Q: The target is topology modulation protein from Enterococcaceae.
Target sequence: MNLQTSKRILIIGSPGSGKSTLAGILEKKLSLPVIHLDQINWKNNKETLSSQEFDEKLISILSSRVWIIDGNYNRTLELRIQAADTVIWLDFPRLLCVYRVLKRYILGKFRESSYGNPNRLEKEFISFIWHFNKTNKPNMLFLMKKYEKNCQFYQIKRPKEIKQLFV
Starting binder, a nanobody: QVQLVESGGGSVQAGGSLRLSCAASGVIDDDGIMGWFRQAPGKQREFVAAIRAGRPFRYYADSVKGRFTITRDNAKNTMYLQMDSLKPEDTAVYYCNANLATSRFGPSKYWGQGTQVTVSS

Predicted complex (target, then binder):
């Protein structure tokens, strides 16, 4: 794989696929800045940006000559693909993604200030991961075909294939 | 430094058309993104359409898809927004915007002064 000339890299994948980890590795190896979309979506600790505010901020970021963008945000996916020169899709098995999310939740956090029903929220999030391929993969395959002449696409189906990006 | 000047605004009846122009003074590099935003009275400014100078890139807000068309004339250094099938909801001040990839800390942002579009029922 030849990422040495890549300047605008988009990383896509289900929660639990390791997008942020890969973004950090590429930042170091390629000396490209990383933007995490979930971080820019927040005005403060309590509020997210409106769609209008998010779109304005995203267009400004996409105007930069170099970037690595980590995030899904399906509504803006086509916009981001059009601005990228390289797209890395972490298309890992859903069982692996669910396992990784559950492991991190169990090992990392009991600092819930939460009241109520974390199991319901967790079940909805796990269901999202479990059905990610049914809701997102067809659109991703369509966009890959639509933009194949403008952008390099890498579909990574197993975690061990990630090392091949650096050869 | 880039300066942006909008023109072409006005009043039309619903179903009509207008063409907005945004003339840029200064260099627009191939990676820059130019676009249109609009602000109706009492509302937040919202994205309308965007175009990149140096490669295929056109993106539209859902509210205007199929009705508005963004284009650019590189020789005149001018961007256009063709607005067809106008609705009263399109009434707003329309701003030209440019985001140029000239800074390592992010693009330089430029805004026009705005041009009024009024669509009567």
């Amino acid at each position: 794989m030849n990422l040495q000339t890549s300047k605008r890299i988009l990383i896509i994948g289900s929660p639990g696929s390791g997008k942020s980890t890969l973004a950090g590795i590429l930042e170091k190896k390629l000396s490209l800045p990383v933007i995490h979309l979930d971080q820019i979506n927040w005005k403060n600790n309590k509020e997210t940006l409106s769609s209008q505010e998010f779109d304005e901020k995203l267009i400004s970021i996409l105007s930069s000559r170099v970037w690595i963008i980590d995030g899904n945000y399906n509504r803006t996916l086509e916009l981001r693909i059009q601005a990228a020169d390289t797209v890395i899709w972490l298309d890992f098995p859903r069982l692996l993604c669910v396992y990784r999310v559950l492991k991190r939740y169990i090992l990392g956090k009991f600092r819930e200030s939460s009241y109520g029903n974390p199991n319901r929220l967790e079940k909805e999030f796990i269901s999202f991961i479990w059905h990610f391929n049914k809701t997102n993969k067809p659109n991703m395959l369509f966009l890959m075909k639509k933009y194949e002449k403008n952008c390099q696409f890498y579909q990574i189906k197993r975690p061990k294939e990630i090392k091949q990006l650096f050869v | 430094q880039v300066q942006l000047v909008e023109s072409g605004g006005g009043s039309v009846q619903a179903g009509g058309s207008l063409r907005l122009s945004c003339a840029a003074s200064g260099v627009i590099d191939d990676d820059g993104i130019m676009g249109w935003f609009r602000q109706a009275p009492g509302k937040q400014r919202e994205f309308v359409a965007a175009i990149r100078a140096g490669r295929p890139f056109r993106y539209y807000a859902d509210s205007v898809k199929g009705r508005f068309t963004i284009t650019r004339d590189n020789a005149k250094n001018t961007m256009y927004l063709q607005m067809d099938s106008l609705k009263p909801e399109d009434t707003a001040v329309y701003y030209c915007n440019a985001n140029l990839a000239t800074s390592r800390f992010g693009p330089s942002k430029y805004w026009g002064q705005g041009t009024q579009v009024t669509v009567s029922s």
Every structure and every verdict on binding discussed here is computed; none has been measured. Numbering runs straight along each chain. Round one swaps a CDR2 tyrosine for glutamine, Y59Q. The starting design has no confidently modelled placement on the target, so nothing can be said about what Y59 touches. Real talk, is Y59Q bad news for predicted binding?

A: Yes, predicted binding suffers, and the start remains the incumbent. Q59 has no trustworthy placement either, so there are no contacts to explain the result. What is certain is the chemistry of the swap: an aromatic ring gives way to a smaller, fully polar side chain. That loss may matter, but this round can't show it.

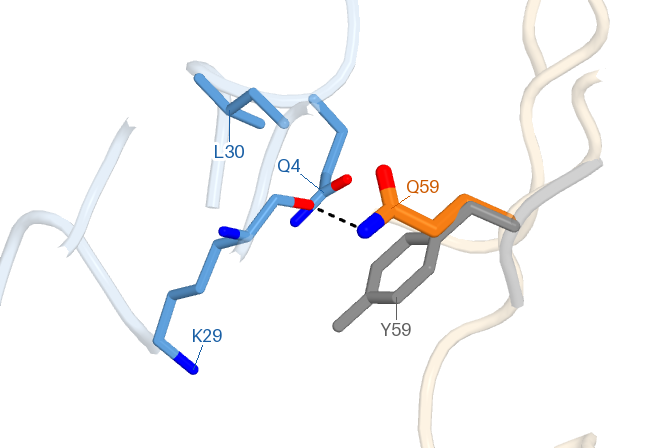
Close-up of Y59Q, with the old binder laid onto the new pose: old side chain gray, new one orange, and target residues Q4, K29 and L30 blue. The close-ups each come from a single predicted structure, whose polar contacts are dashed; a bond that most other predictions lack is treated as absent in the text.

Q: Next, three mutations together on the same start: R55S in CDR2, plus N99L and K109L in CDR3. The old contacts are still unreadable. I'd be much obliged if you could tell me whether R55S + N99L + K109L improves the predicted affinity.

A: No, predicted affinity drops, and the start stays in place. The new side chains can't be placed with confidence. Two positive charges disappear and two greasy leucines arrive, but with three changes at once and no reliable pose, the loss can't be pinned on any of them.

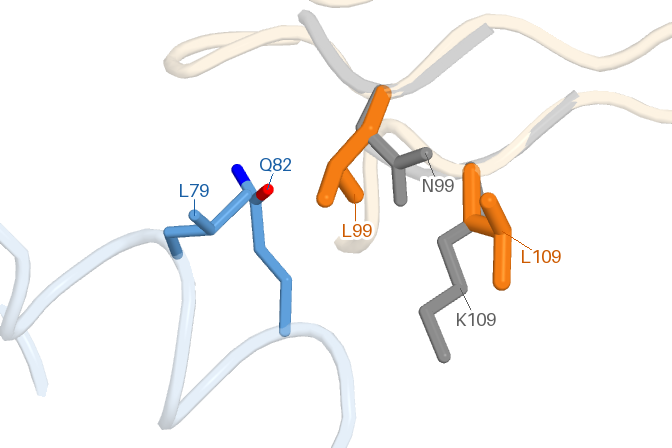
Close-up of N99L and K109L, with the old binder laid onto the new pose, and target residues L79 and Q82.

Q: Now N99 in CDR3 changes alone, to glutamate. Its contacts in the incumbent remain unknown. Relative to the running best, is N99E predicted to be a tighter or a looser binder?

A: Looser, by prediction, so it is dropped. The placement is still uncertain. N99E puts a negative charge where a neutral polar side chain was, and that charge may be unwelcome, though no modelled contact confirms it.

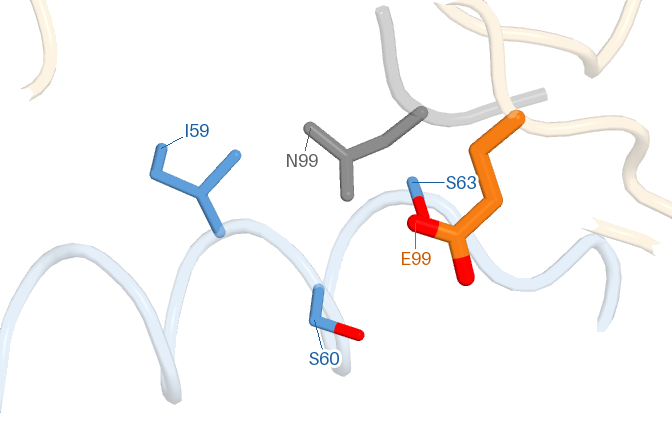
Close-up of N99E, with target residues I59, S60 and S63.

Q: Back to CDR2, where F57L trades a large aromatic side chain for a smaller aliphatic one. F57 has no readable contacts in the start. Real talk, is F57L bad news for predicted binding?

A: No, it's good news: predicted binding rises by a large margin, and F57L is carried forward as the new incumbent. There is now a pose to read. L57 rests against L79, Q82 and A83 of the target. A likely reason is size: leucine is still hydrophobic, but more compact than phenylalanine, and may suit this patch better.

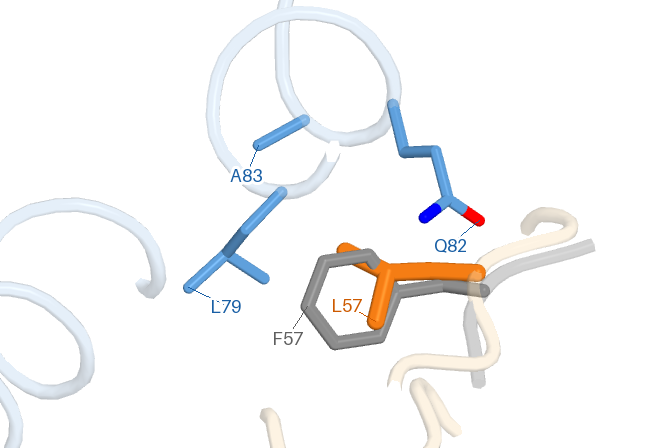
Close-up of F57L, with target residues L79, Q82 and A83.

Q: With contacts visible, take D29 in CDR1. In the incumbent it forms a salt bridge with the target's R65. D29E keeps the negative charge and lengthens the side chain. I'd be much obliged if you could tell me whether it improves the predicted affinity.

A: No, predicted affinity drops steeply, and D29 stays. The model no longer places E29 reliably, so the salt bridge can't be counted on. Since the charge is unchanged, the extra length is the natural suspect: the shorter acid seems to suit R65 better.

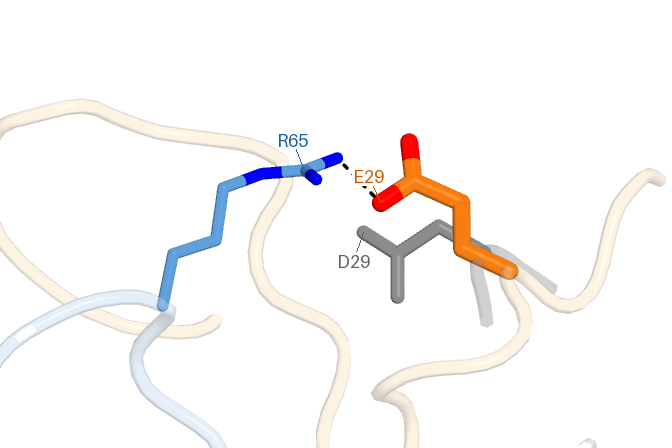
Close-up of D29E, with target residue R65.

Q: The next round combines R58G and Y59F in CDR2 with L100I in CDR3. In the incumbent, R58 hydrogen-bonds to Q82 through its own backbone. The Y59 side chain hydrogen-bonds to the backbone of R75 and packs against L79. L100 only grazes S63. Relative to the running best, is the trio predicted to be tighter or looser?

A: Much looser, by prediction, so none of the three is kept. G58 retains the backbone bond to Q82. F59 loses the bond to R75 but leans on L79, Q82 and A83, while I100 has no lasting contact. Elsewhere, D31 gains a salt bridge with the target's R8, and the R52 side chain switches its hydrogen bond from the backbone of Q82 to that of L62. L57 lets go of L79 and Q82, and that lost hydrophobic packing may be part of the cost. Which mutation causes it can't be told.

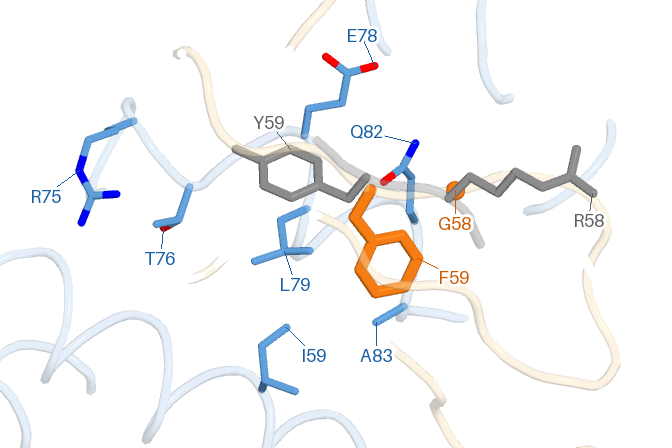
Close-up of Y59F and R58G, with target residues I59, R75, T76, E78, L79, Q82 and A83.

Q: P56 in CDR2 has only light contact with Q82 and N150 in the incumbent. The mutation is P56K, alone. Real talk, is it bad news for predicted binding?

A: Yes, predicted binding suffers badly, and P56 stays. K56 can't be placed with confidence. The old contacts were too slight to explain so large a fall. A better guess is that a rigid, compact proline helps this loop in a way that a long, flexible, charged lysine does not.

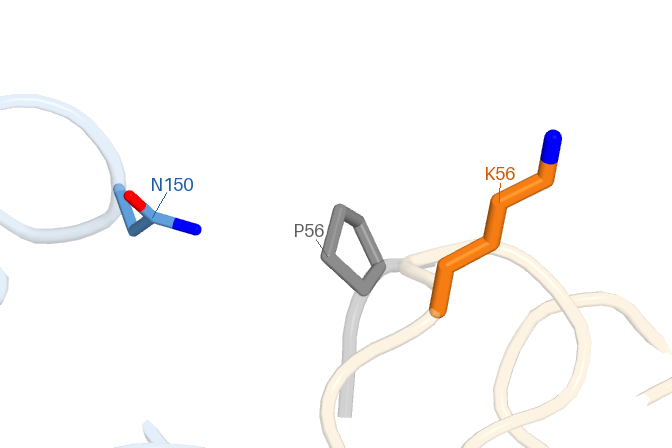
Close-up of P56K, with target residue N150.

Q: Three together again: R55N and P56A in CDR2, and A101W in CDR3. In the incumbent, R55 sits near R8, positive beside positive. P56 lightly touches Q82 and N150. A101 packs on S64 and R65 and makes a backbone hydrogen bond to R65. I'd be much obliged if you could tell me whether the set improves the predicted affinity.

A: No, predicted affinity falls sharply, and all three are discarded. None of the new residues has a reliable placement. The most drastic change in size is at 101, where tryptophan may be too bulky for a spot that alanine fills closely. That is only an inference, because the three arrive together.

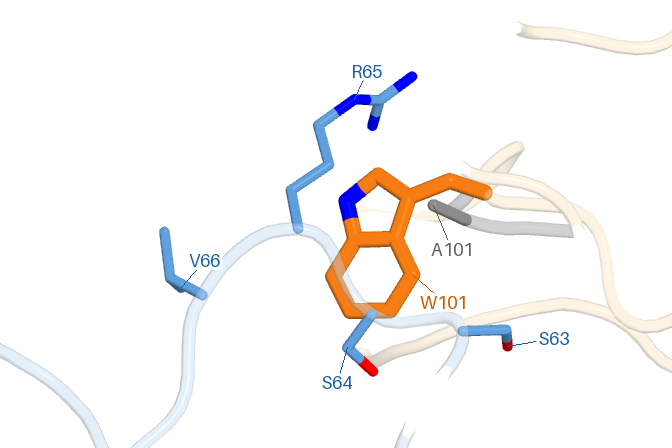
Close-up of A101W, with the variant laid onto the earlier design's pose, and target residues S63, S64, R65 and V66.

Q: Now D29S in CDR1 joins P56A and R58S in CDR2. The incumbent has D29 in its salt bridge with R65, P56 lightly touching Q82 and N150, and R58 bonded to Q82 through its backbone. Relative to the running best, is this variant predicted to be tighter or looser?

A: Much looser, by prediction, so the incumbent stands. The pose is no longer dependable at any of the three positions. Serine carries no charge, so it can't form the salt bridge to R65, which probably contributes. The shares owed to P56A and R58S remain unknown.

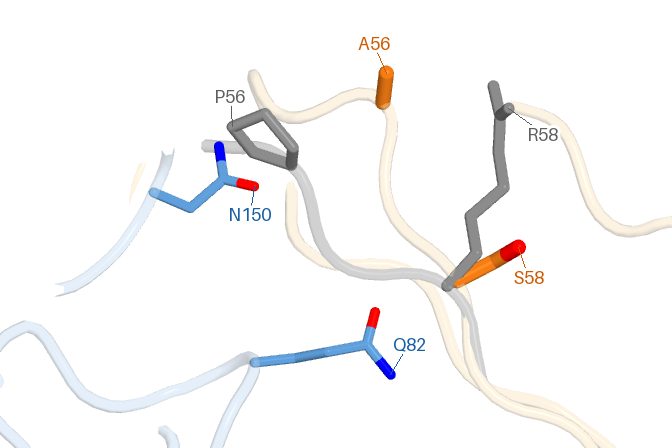
Close-up of R58S and P56A, with the variant laid onto the earlier design's pose, and target residues Q82 and N150.

Q: The next set is D31N in CDR1 with R104P and P107V in CDR3. In the incumbent, D31 brushes S63 and R65, R104 brushes V66, and P107 packs on S60. Real talk, is the set bad news for predicted binding?

A: No, good news: predicted binding improves, and all three join F57L in the new incumbent. N31 packs on R8, and its side chain hydrogen-bonds to the backbone of S63 and S64. P104 makes a backbone hydrogen bond to S64, and V107 reaches S60, S63 and S64. Nearby, F105 gains packing on V66, and K109 forms a salt bridge with E56. The fuller set of contacts plausibly explains the gain, but the credit belongs to the group.

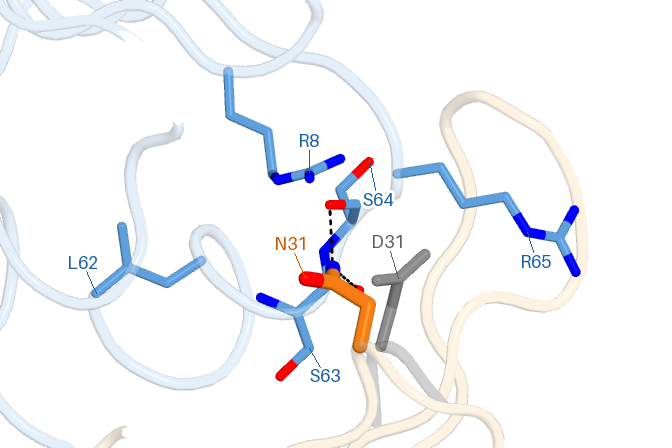
Close-up of D31N, with target residues R8, L62, S63, S64 and R65.

Q: From that incumbent, the mutations are D29P in CDR1, R52I in CDR2 and N99R in CDR3. D29 now only lightly touches R65. R52 sits near the like-charged R8, while its side chain hydrogen-bonds to the backbone of Q82 and A83. N99 packs on S60 and bonds to S63 through its backbone. I'd be much obliged if you could tell me whether the trio improves the predicted affinity.

A: No, predicted affinity drops by a wide margin, and nothing carries over. All three new residues lack a confident placement. Isoleucine's side chain can't hydrogen-bond, so R52's links to Q82 and A83 can't be replaced, a likely part of the loss. The other two changes may contribute as well.

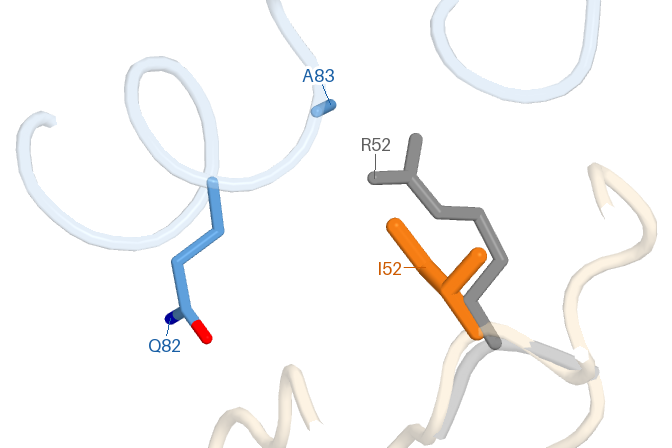
Close-up of R52I, with the variant laid onto the earlier design's pose, and target residues Q82 and A83.

Q: R52 changes again, this time to threonine, along with P104V and V107L in CDR3. R52 has the contacts just described, P104 has its backbone bond to S64, and V107 packs on S60, S63 and S64. Relative to the running best, is R52T + P104V + V107L predicted to be tighter or looser?

A: Much looser, by prediction, and the incumbent holds. No new contact can be read with confidence. Threonine can hydrogen-bond, but it is far shorter than arginine and may not reach what R52 reaches. The CDR3 changes could be equally to blame.

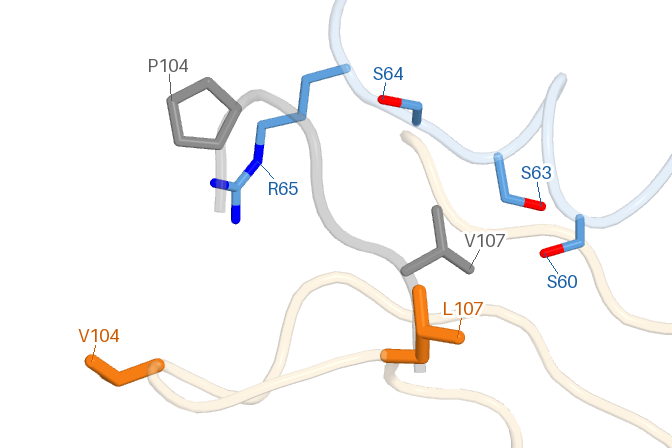
Close-up of V107L and P104V, with the variant laid onto the earlier design's pose, and target residues S60, S63, S64 and R65.

Q: Y59 now changes alone, to leucine. In the incumbent, its side chain hydrogen-bonds to the backbone of R75 and packs on L79. Real talk, is Y59L bad news for predicted binding?

A: Yes, predicted binding suffers heavily, and Y59 stays. L59 still packs on L79, but the bond to R75 is gone, and V107 loses its packing on S60. Leucine is hydrophobic enough for L79, so the missing aromatic ring is a likely reason for the fall.

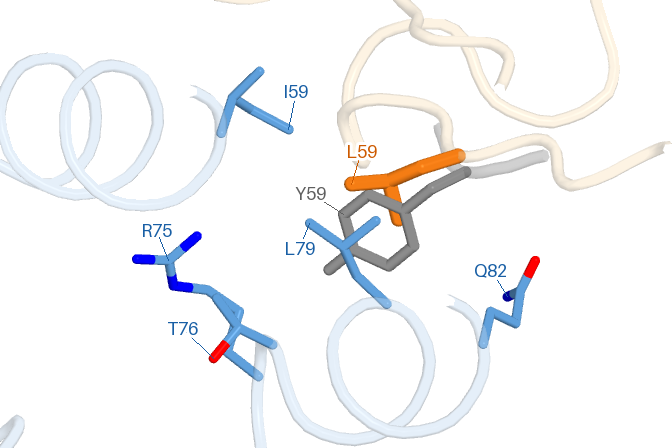
Close-up of Y59L, with target residues I59, R75, T76, L79 and Q82.

Q: Another trio: R55M and R58V in CDR2, and F105Y in CDR3. R55 lies near R8, R58 bonds to Q82 through its backbone, and F105 packs on P33 and V66. I'd be much obliged if you could tell me whether these improve the predicted affinity.

A: No, predicted affinity drops far below the incumbent's, so all three are left out. Locally, little changes: M55 grazes N150, V58 keeps the backbone bond, and Y105 still packs on P33 and V66. The damage shows elsewhere, as N31 loses its bonds to S63 and S64 and L57 loses L79. Those losses fit the result, but they don't reveal which mutation is responsible.

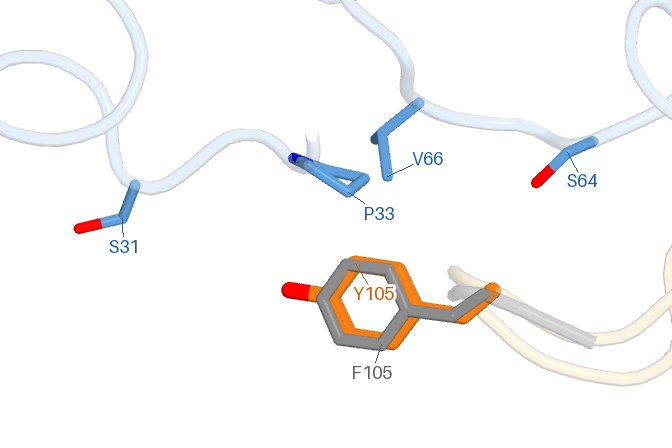
Close-up of F105Y, with target residues S31, P33, S64 and V66.

Q: R58 alone now, to isoleucine: a charged side chain becomes a hydrophobic one. Its one listed contact in the incumbent is the backbone hydrogen bond to Q82. Relative to the running best, is R58I predicted to be tighter or looser?

A: Neither; predicted affinity matches the reference, and R58 is retained. I58 makes the same bond to Q82. That makes sense if the backbone does the work here and the side chain adds little.

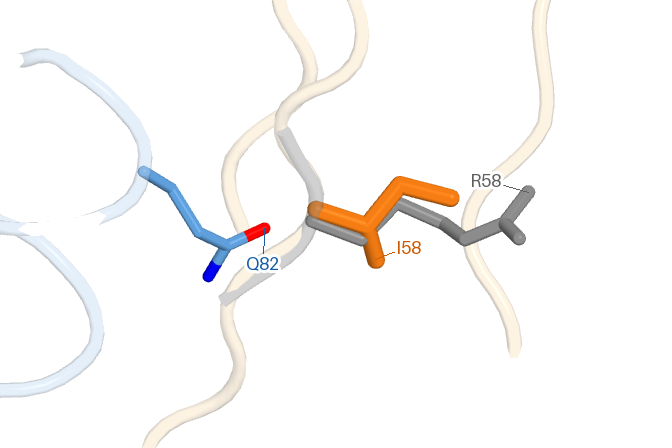
Close-up of R58I, with target residue Q82.

Q: Y59 returns, this time as Y59F, which removes only the hydroxyl. The incumbent's Y59 has its side-chain bond to the backbone of R75 and its packing on L79. Real talk, is this bad news for predicted binding?

A: No, it's neutral news: predicted binding is about the same, and the incumbent keeps its tyrosine. F59 loses the bond to R75 but still packs on L79. The ring therefore seems to matter more than the hydroxyl, which also fits the poor showing of Y59L.

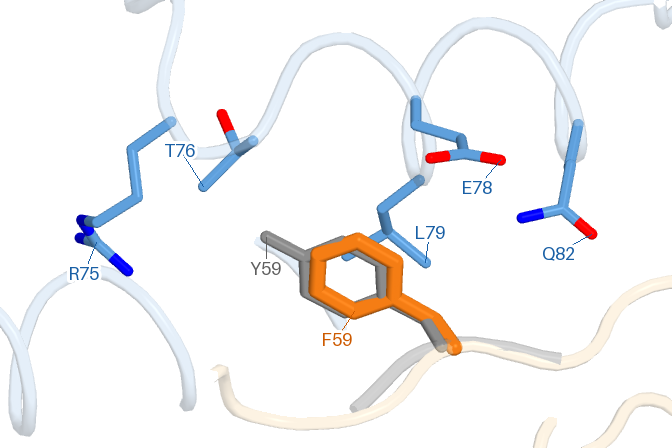
Close-up of Y59F, with target residues R75, T76, E78, L79 and Q82.

Q: R55 by itself, to tyrosine. In the incumbent, this CDR2 arginine has no favorable contact listed, only its nearness to the like-charged R8. I'd be much obliged if you could tell me whether R55Y improves the predicted affinity.

A: No, predicted affinity is steady, and R55 stays. Y55 finds no lasting contact with the target, though framework residue Q44 picks up packing on Q52. R55 had no attractive contact to lose, which may be why replacing it costs nothing.

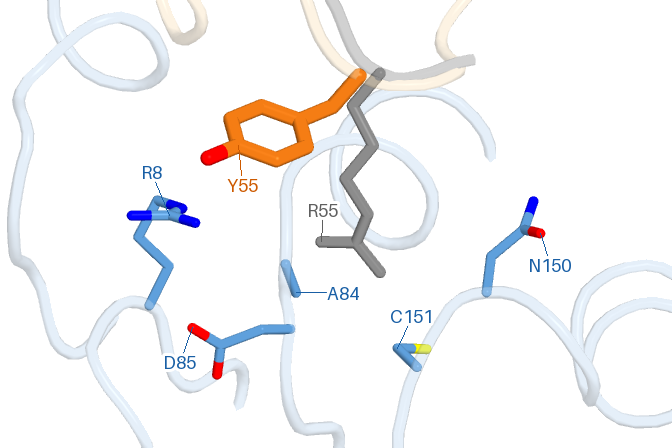
Close-up of R55Y, with target residues R8, A84, D85, N150 and C151.

Q: Now a CDR3 trio, L100N + A101P + S108Q. In the incumbent, L100 grazes S63, A101 packs on R65, and S108 has no lasting contact. Relative to the running best, is this variant predicted to be tighter or looser?

A: Tighter, by prediction, and all three mutations are carried forward. The contacts don't explain why. P101 packs on R65 as alanine did, and neither N100 nor Q108 holds a steady contact. N99 even loses its backbone bond to S63, and V107 loses S60 and S63. Proline may stiffen the loop, but that is a guess, and the gain belongs to the trio.

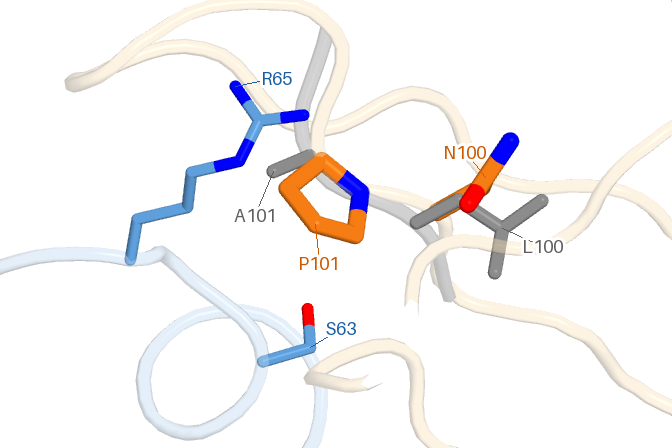
Close-up of A101P and L100N, with target residues S63 and R65.

Q: Which design finishes best overall?

A: The last one, carrying F57L, D31N, R104P, P107V, L100N, A101P and S108Q. It is predicted to bind far better than the start, with a confidently modelled interface.
Final sequence: QVQLVESGGGSVQAGGSLRLSCAASGVIDDNGIMGWFRQAPGKQREFVAAIRAGRPLRYYADSVKGRFTITRDNAKNTMYLQMDSLKPEDTAVYYCNANNPTSPFGVQKYWGQGTQVTVSS

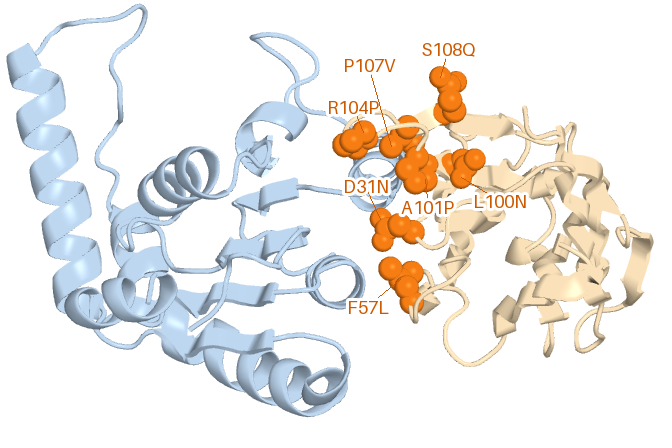
The whole final complex, with the target in pale blue, the binder in pale orange, and the side chains that differ from the start as orange spheres.

Q: So what does this target want from a binder?

A: The predictions favor a compact hydrophobic residue at 57, where leucine meets L79, Q82 and A83. They favor an aromatic at 59: phenylalanine matches tyrosine, while leucine and glutamine both lose. At 29 they favor a short acid facing R65, since even glutamate fails.

Proline looks best kept at 56; lysine fails alone, and alanine appears only in losing groups. Asparagine looks best at 99, where glutamate fails alone and leucine and arginine fail in company. Arginine at 52, bonding to the backbone of Q82 and A83, is worth keeping, though its replacements were never tried alone.

In CDR3, P101 packs on R65, P104 bonds to S64 through its backbone, V107 packs on S64, and F105 packs on P33 and V66. The first three arrived in winning groups, so their separate worth is unknown. K109 and framework R45 offer positive charge to E56, and I33 offers a hydrophobic side chain to I59 and L62.

Positions 55 and 58 look more forgiving: R55Y and R58I change nothing, though other replacements there appear only in losing groups. The clearest things to avoid are a longer acid at 29, lysine at 56, a non-aromatic residue at 59 and a negative charge at 99. Tryptophan at 101 is a weaker warning, because it was tried only in company.